# Side-chain changes in a nanobody designed against an Actinomycetes ester cyclase

The target is an ester cyclase from Actinomycetes.

Target sequence: MTEDTDAMLRRLERAWNDQDIETIAGLFTDDCVYEDFAEGAYVTAPDGVREFAAAVYATMPDFSLTLRRIGTGPTHGVSEWTITATWRGEFEGVDRTGTRVEFSGLSMYEFADGRIKRNSDCWDYTVLAKQMRVLPERLREVL

Starting nanobody, numbered sequentially along the chain: QVQLQESGGGLVQAGGSLRLSCAASGNTKSFYFMGWYRQAPGKEREFVAAIFWNGNAVYADSVKGRFTISRDNAKNTVYLQMNSLKPEDTAVYYCASGSRRYWGQGTQVTVSS

Backbone model:
């Protein structure tokens, strides 16, 4: 039960670090939701998870994920994580290729049928924006 | 399912410009980003550019500064503006989803010297 859900999150961590998009997607239910509150991302179904993961690797080809702590029960779980990478491409419309990034956050999970039904990422976008030396457009619009 | 259709290819002299379009139809809500790839005769297919739902782009080093990718979300269409074209840009250009599970049929770009 808890061991199974803990193991599921450890399999997810390993699949992310291996860039194994098919294993990542296979850990999700057919009706899953994947969302990231900081980026405003919202995708559905394993196909959407595949597209999201591909986007992560396109911008962070050396992506590394560490689940520092996890806590799971039969229906829900949380993780505390750190991501490190070297950025590729634009950030907020400015090319920041080669910028080293490190940021941490929390994720909430909902489990169903031995898989992940919902994955919600929450992190502080301004931590990344400071490393990128870019003032996000959404903040400029409120000034 | 998703269908991708490229258009805008053709013959152009070196130094000229072309604009490619990729129209997406079907269940496109799962698309987080879209990209362009190209394949020259006798070479492997290579990445050209990609654009994300938020407008950020990634470019191959060989096209930075000459090519611009953009998107029109209302039309589900991605564009590749190709300026300062060189003979080595000659290739079939393919539109693809970010995961590369969905591909268009390709459009030929030929740059003459």
């Amino acid at each position: 039960m808890t061991e199974d859900t803990d193991a599921m999150l450890r399999r997810l961590e390993r699949a992310w670090n291996d860039q194994d998009i098919e294993t990542i997607a296979g850990l999700f239910t057919d009706d899953c939701v994947y969302e990231d509150f900081a980026e405003g991302a919202y995708v559905t179904a394993p196909d959407g998870v595949r597209e999201f993961a591909a986007a992560v690797y396109a911008t962070m080809p050396d992506f590394s994920l560490t689940l520092r702590r996890i806590g799971t029960g039969p229906t829900h779980g949380v993780s505390e994580w750190t991501i490190t990478a070297t950025w590729r491409g634009e950030f907020e419309g400015v090319d920041r290729t080669g910028t080293r990034v490190e940021f941490s956050g929390l994720s909430m999970y909902e489990f169903a049928d031995g898989r992940i039904k919902r994955n919600s990422d929450c992190w502080d976008y301004t931590v990344l924006a400071k490393q990128m030396r870019v003032l996000p457009e959404r903040l400029r619009e409120v000034l | 399912q998703v269908q991708l259709q490229e258009s805008g290819g053709g013959l152009v002299q070196a130094g000229g410009s072309l604009r490619l379009s990729c129209a997406a139809s079907g269940n496109t809500k799962s698309f987080y980003f879209m990209g362009w790839y190209r394949q020259a005769p006798g070479k492997e297919r290579e990445f050209v550019a990609a654009i994300f739902w938020n407008g950020n782009a990634v470019y191959a080093d060989s096209v930075k500064g000459r090519f611009t990718i953009s998107r029109d979300n209302a039309k589900n269409t991605v564009y590749l503006q190709m300026n300062s074209l060189k003979p080595e840009d000659t290739a079939v250009y393919y539109c693809a989803s970010g995961s590369r599970r969905y591909w268009g049929q390709g459009t030929q770009v030929t740059v003459s010297s």

All structures and binding outcomes described here are computed predictions, not measurements.

## Design 1: R101E

The change R101E, in CDR3, underperforms the starting nanobody in silico. The original arginine forms salt bridges with target E22 and D47 and lies against target R50, despite their like charge. With glutamate, the complex cannot be modelled with confidence. The likely cause is that an acid now faces acidic partners, a penalty that any attraction to R50 seems unable to repay.

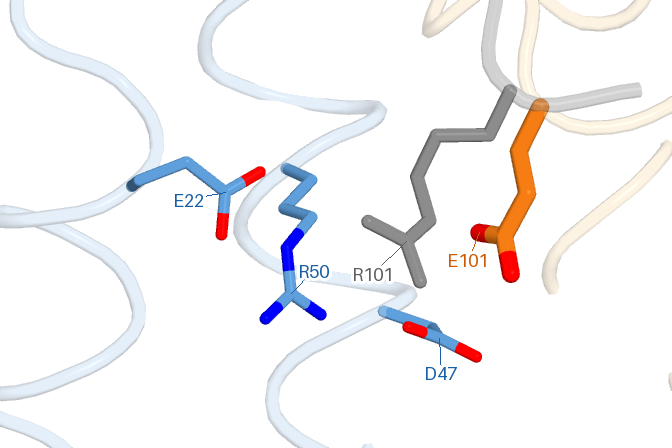
R101E beside target E22, D47 and R50, with the old side chain in gray, the new one in orange and target residues in blue. In every panel, a dashed line is a polar contact in that particular model; a bond that most other predictions lack is treated as absent in the text.

## Design 2: F52Y and G98K

With F52Y in CDR2 and G98K in CDR3, the nanobody underperforms by a wide margin in silico. Binder F52 rests on the helical target residues A55 and T59, while the backbone of G98 hydrogen-bonds to target E51. No reliable binding mode emerges for the variant. Tyrosine may be too long for its place on the helix, or lysine may crowd a close backbone approach, but their effects cannot be separated.

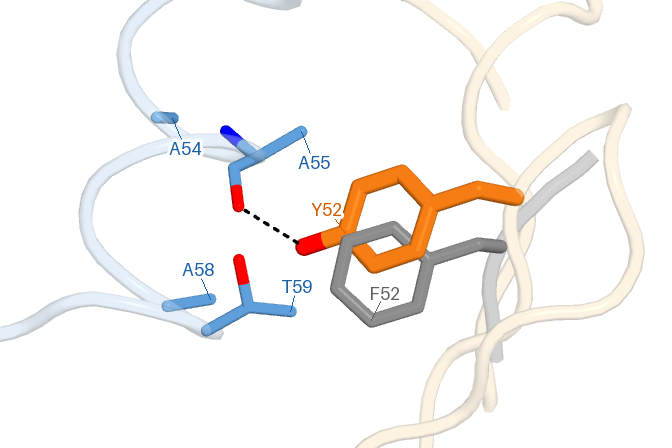
F52Y with target A54, A55, A58 and T59.

## Design 3: F31V and S97D

Pairing F31V in CDR1 with S97D in CDR3 yields a design that underperforms in silico. Both original residues meet target E51, F31 by packing and S97 through a hydrogen bond. The variant's placement is uncertain. Valine offers less surface, and aspartate replaces a hydrogen-bond donor with a charge that should repel E51, so either could be responsible.

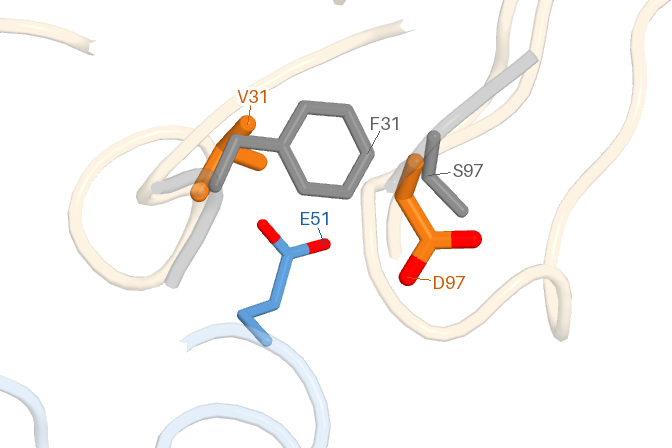
S97D and F31V around target E51.

## Design 4: N56I

On its own, the CDR2 change N56I heavily underperforms in silico. The asparagine lies against E90 and F91 in a target loop and hydrogen-bonds to the backbone of E92 and G93. Isoleucine cannot make those bonds, and the model no longer settles on a trustworthy complex. Exposed loop backbone appears to need a polar partner here.

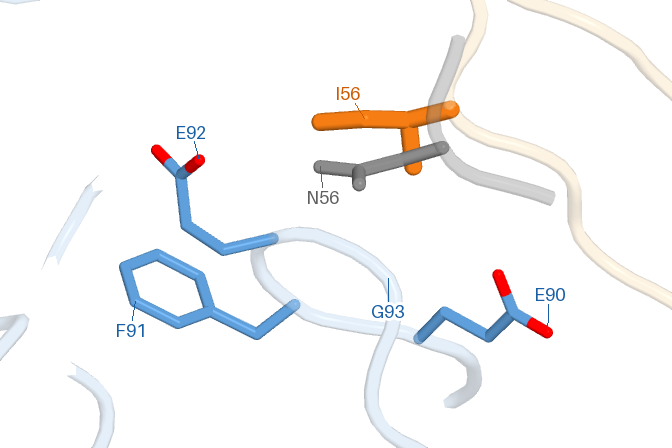
N56I beside target E90, F91, E92 and G93.

## Design 5: S99G and Y102D

The CDR3 changes S99G and Y102D together underperform in silico. Binder S99 touches target R50 and bonds to E51 through both backbone and side chain, while binder Y102 hydrogen-bonds to target D47. The new contacts cannot be read reliably. Glycine removes a hydroxyl and loosens the loop, and aspartate brings negative charge toward D47; both are plausible costs.

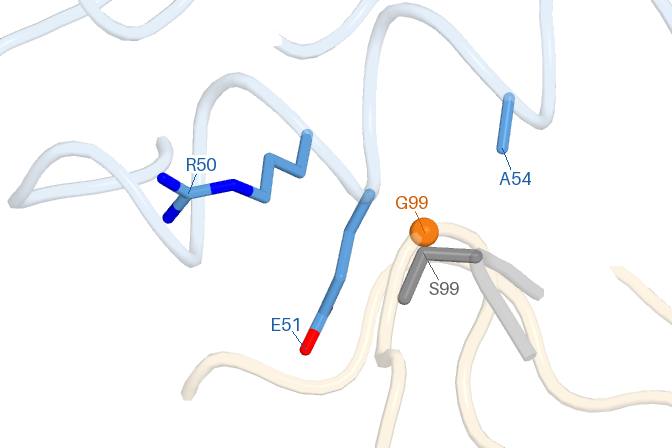
S99G with target R50, E51 and A54.

## Design 6: F33L and S97R

In silico, the combination of F33L in CDR1 and S97R in CDR3 underperforms severely. Binder F33 covers target A54, A55 and A58, whose small side chains leave a helix face suited to a flat ring. The variant has no dependable docked arrangement. Leucine may cover that face poorly, and arginine, although complementary in charge to target E51, may be too large to replace the serine bonded to it.

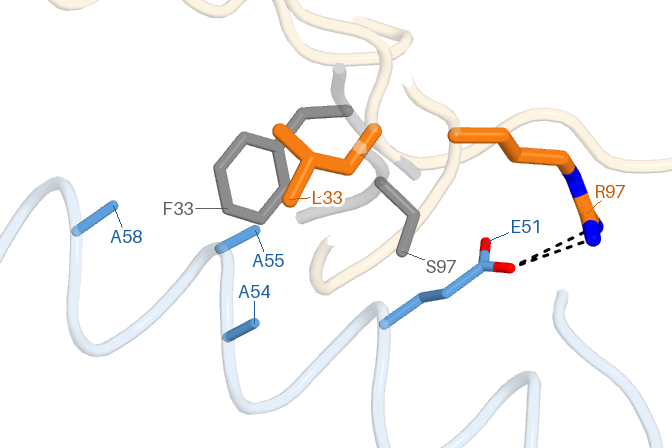
F33L and S97R with target E51, A54, A55 and A58.

## Design 7: F52Y and A57P

A design carrying F52Y and A57P, both in CDR2, greatly underperforms in silico. The backbone of binder A57 hydrogen-bonds to both the backbone and side chain of target E90. Proline lacks an amide hydrogen and restricts the chain, so it could disrupt this pairing, although the predicted complex is too uncertain to show it. Tyrosine at binder position 52, facing target A55 and T59, again shares the suspicion.

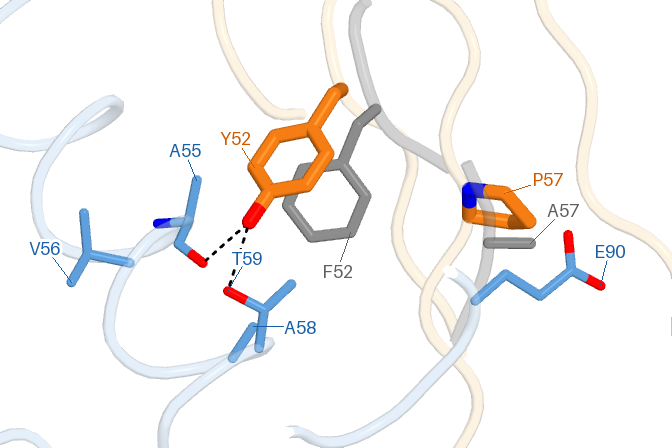
F52Y and A57P with target A55, V56, A58, T59 and E90.

## Design 8: A57Y

Introduced alone, A57Y underperforms sharply in silico. Tyrosine retains the backbone groups with which alanine binds target E90, yet no convincing complex results. This suggests a steric limit: where the two main chains approach closely, there may be room only for a small side chain.

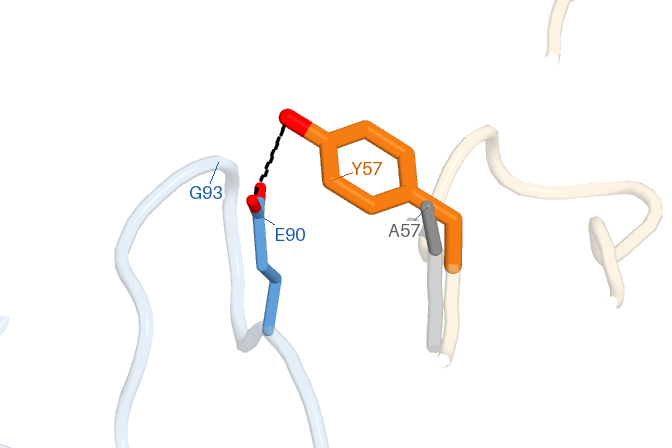
A57Y near target E90 and G93.

## Design 9: K29D and W53R

With K29D in CDR1 and W53R in CDR2, the design outperforms the starting nanobody in silico and becomes the running best. Binder position 29 has no persistent target contact before or after the change. Binder W53 leans on target E39, whereas the arginine finds no stable partner. The contacts therefore do not explain the gain. A positive charge near E39 might help at a distance, but neither change can be credited alone, and both are carried forward.

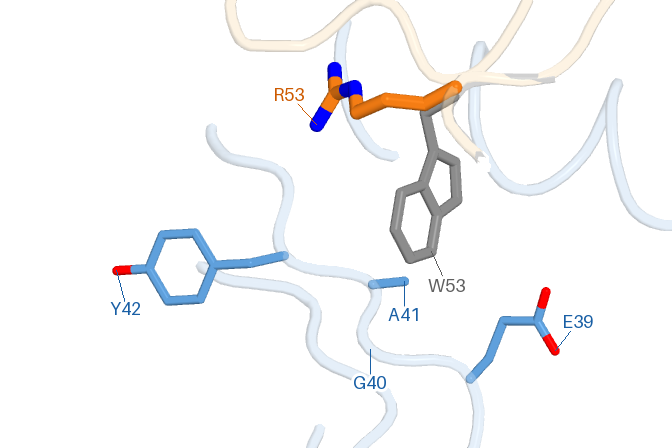
W53R with target E39, G40, A41 and Y42.

## Design 10: F33Y and R101G

Adding F33Y and R101G gives a design that markedly underperforms the running best in silico. The first puts a hydroxyl on the ring that covers target A54, A55 and A58, none of which has a polar side chain to receive it. The second removes the salt bridges to target E22 and D47. Either could explain why the model cannot position the nanobody with assurance.

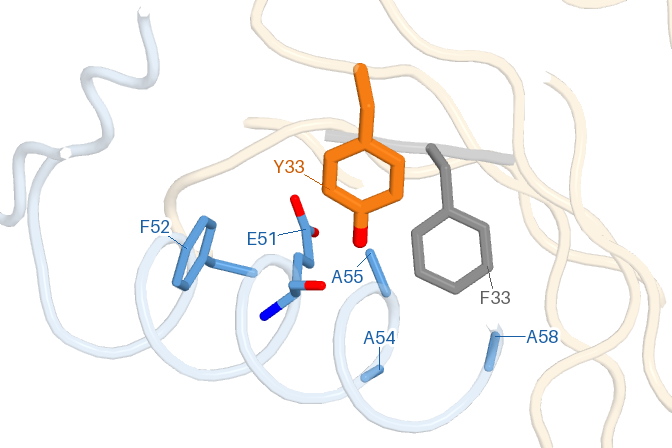
F33Y with target E51, F52, A54, A55 and A58.

## Design 11: G55T and S99N

The changes G55T in CDR2 and S99N in CDR3 jointly underperform in silico. Binder G55 only grazes target E90, and threonine instead brushes E92, G93 and E137. At binder position 99, asparagine still touches target E51 but loses the serine's hydrogen bonds to it and the contact with R50.

Elsewhere, binder V58 gains contact with target A58, while N56 loses its bond to target G93 and A57 its bond to the target E90 side chain. Weaker polar anchoring is a reasonable explanation, though it cannot be assigned to one change.

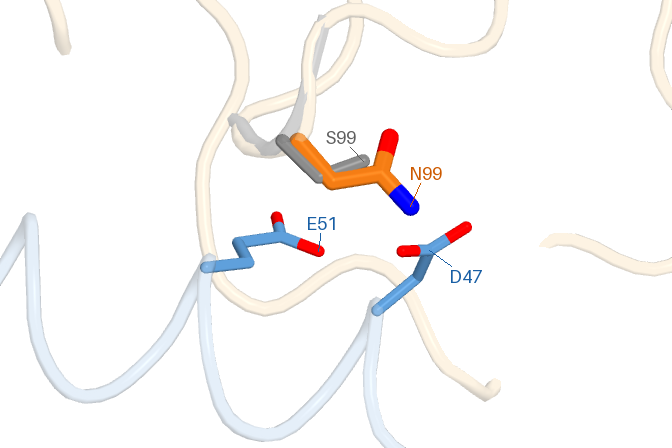
S99N with target D47 and E51, the old binder superimposed on the new pose.

## Design 12: F52L and N54I

Two CDR2 changes, F52L and N54I, produce a design that outperforms the running best in silico and replaces it. Leucine keeps the contact with target A55 but gives up T59. Isoleucine just reaches target E39, where asparagine had no lasting contact.

Binder D29 now lies against target V43 on a strand and hydrogen-bonds to the backbone and side chain of T44. Meanwhile, binder N56 loses its bond to target G93, A57 its bond to the E90 side chain, and S99 its packing against E51. A smaller residue at position 52 may let the nanobody settle differently, but this pair alone cannot establish that.

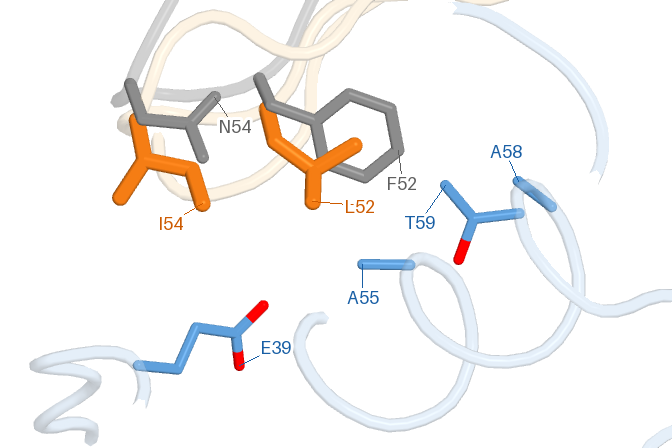
F52L and N54I with target E39, A55, A58 and T59.

## Design 13: F33W and V58Y

When F33W and the CDR2 change V58Y are combined, the design underperforms substantially in silico. Binder F33 sits on the alanine-rich target helix, and binder V58 against target R88. Both replacements are larger, and the resulting binding mode is unresolved. Overcrowding at either site is plausible. Leucine, tyrosine and tryptophan at position 33 have now all accompanied large predicted losses, though always alongside another change.

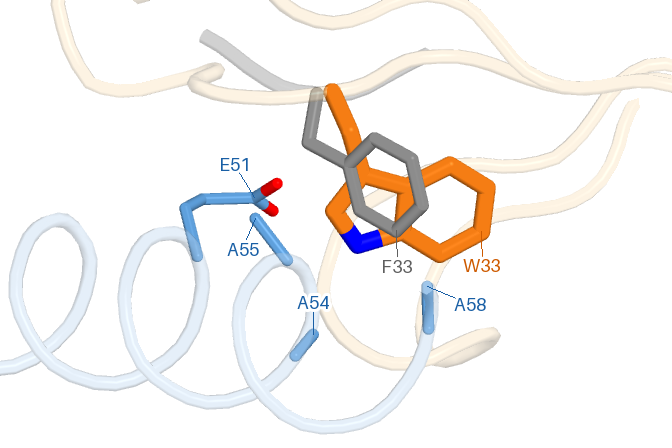
F33W with target E51, A54, A55 and A58.

## Design 14: I54N

The reversion I54N outperforms the running best in silico and is kept. Both residues make only glancing contact with target E39, but the backbone of binder A57 regains its bond to the target E90 side chain. A polar amide probably suits this acidic neighborhood better than a hydrocarbon. The result also isolates F52L, now the only difference from design 9, as the source of the predicted gain in design 12.

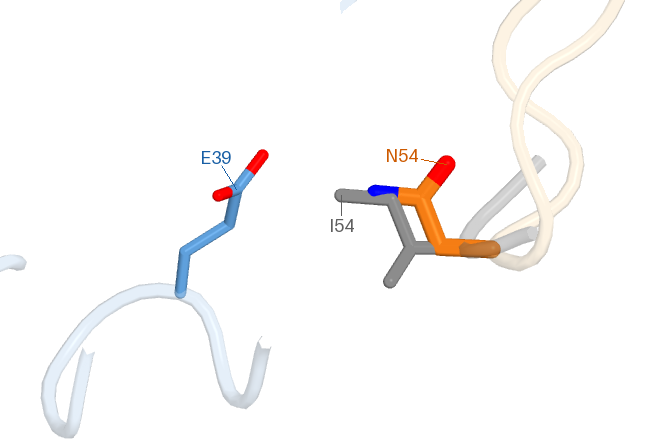
I54N beside target E39.

## Design 15: N56I

Applied to the current running best, N56I underperforms in silico. Here the complex remains interpretable: isoleucine gives up the packing on target E90 and F91 and the bond to the E92 backbone, and touches target W87 instead. Binder Y32 gains a hydrogen bond to target E39, while A57 loses its bond to the E90 side chain. As in design 4, hydrophobic surface seems a poor substitute for the asparagine's hold on the loop.

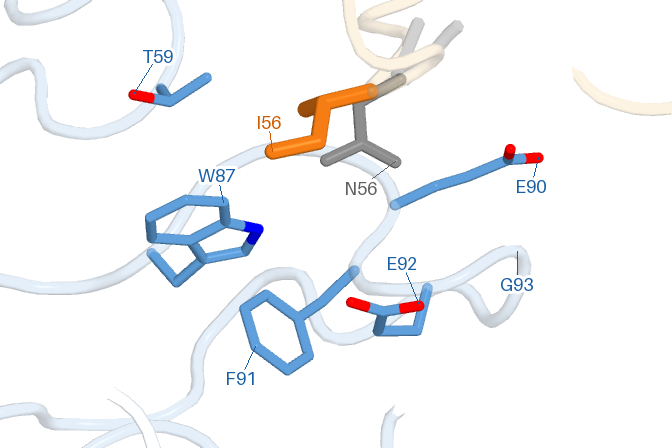
N56I with target T59, W87, E90, F91, E92 and G93.

## Design 16: N54G

The single change N54G underperforms the running best in silico. The light contact with target E39 disappears, as does the bond from binder A57 to the target E90 side chain. Since both glycine and isoleucine fall behind asparagine, the amide may help organize CDR2 beyond its modest direct contact.

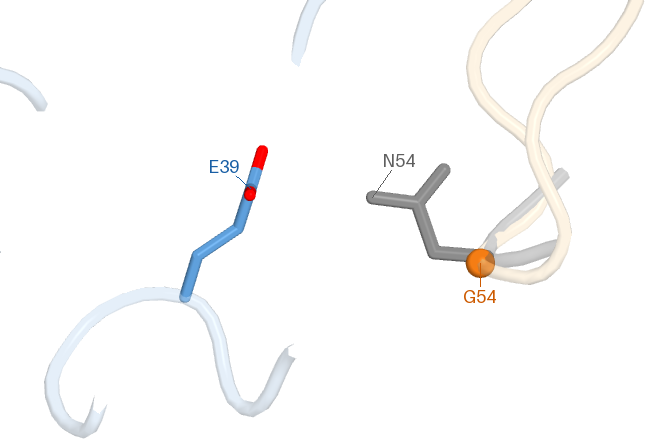
N54G near target E39.

## Design 17: V58N

With V58N, the nanobody underperforms in silico. Binder V58 lies against target R88, whereas asparagine exchanges this contact for a hydrogen bond to the backbone of target G89. An arginine's long side chain offers useful nonpolar surface, and the new bond presumably repays neither the lost packing nor the cost of stripping water from an amide.

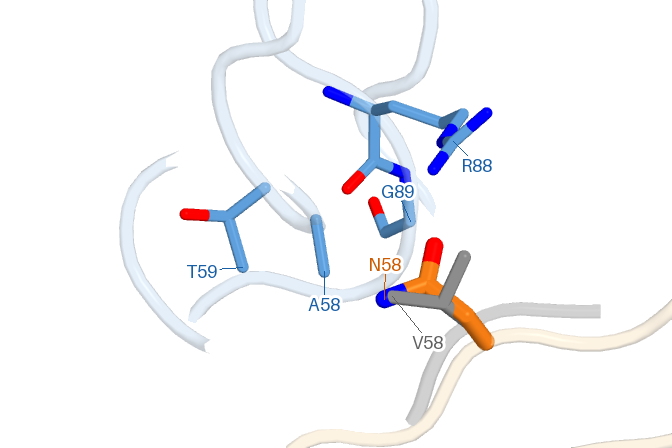
V58N with target A58, T59, R88 and G89.

## Design 18: L52V

The CDR2 change L52V outperforms the running best in silico and is retained. Valine preserves the contact with target A55. Binder V58 gains packing on target A58 and Y32 a hydrogen bond to target E39, although A57 loses its bond to the E90 side chain. The progression from phenylalanine through leucine to valine suggests that a compact side chain lets neighboring residues approach the helix. The shifting hydrogen bonds explain less, since the same exchange occurs in design 15 with the opposite outcome.

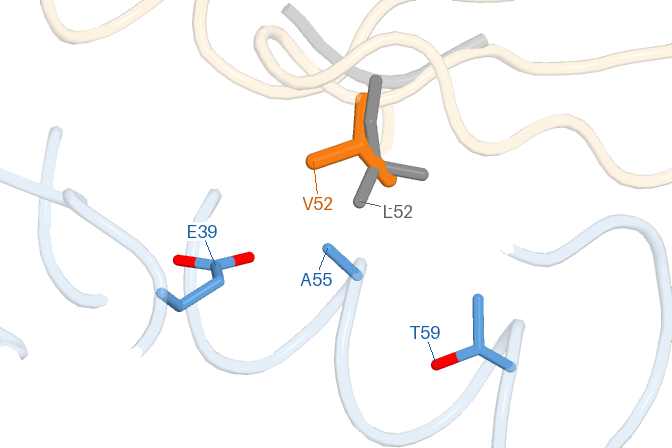
L52V with target E39, A55 and T59.

## The resulting nanobody

Design 18 is the best overall. It carries K29D, F52V and W53R, far outperforms the starting nanobody in silico, and has a confidently predicted interface.

Final sequence: QVQLQESGGGLVQAGGSLRLSCAASGNTDSFYFMGWYRQAPGKEREFVAAIVRNGNAVYADSVKGRFTISRDNAKNTVYLQMNSLKPEDTAVYYCASGSRRYWGQGTQVTVSS

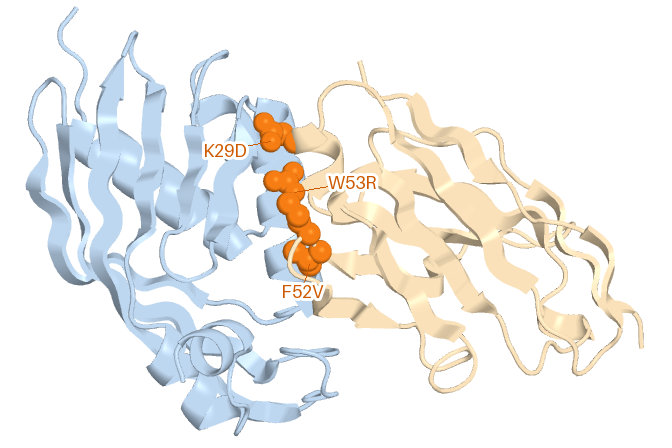
The whole final complex, with the target in pale blue, the binder in pale orange and side chains that differ from the start as orange spheres.

## What the target favors in a binder

The predictions favor hydrophobic coverage of the target helix around A54, A55 and A58. Binder F33 lies across it, Y32 spans the helix and the strand residues A41 and V43, and V58 bridges to target R88. The clearest preference is for a small aliphatic residue at binder position 52, with valine ahead of leucine and phenylalanine.

Around this center, the models favor polar partners. Binder S97, G98 and S99 bond to target E51, R101 pairs with E22 and D47, and Y102 bonds to D47. The target loop at E90 to E92 is best served by asparagine at binder position 56 and alanine at 57, with framework K64 pairing with nearby target D95. In the final model, binder N54 bonds to target E39, R53 to the Y42 backbone and D29 to T44, although the separate value of the last two is untested.

Single changes argue against an acid at binder position 101, isoleucine at 56, a bulky ring at 57, asparagine at 58, and isoleucine or glycine at 54. Paired changes give weaker grounds for avoiding tyrosine at 52, replacements for F33, and added bulk or negative charge in the CDR3 residues that face target E51 and D47.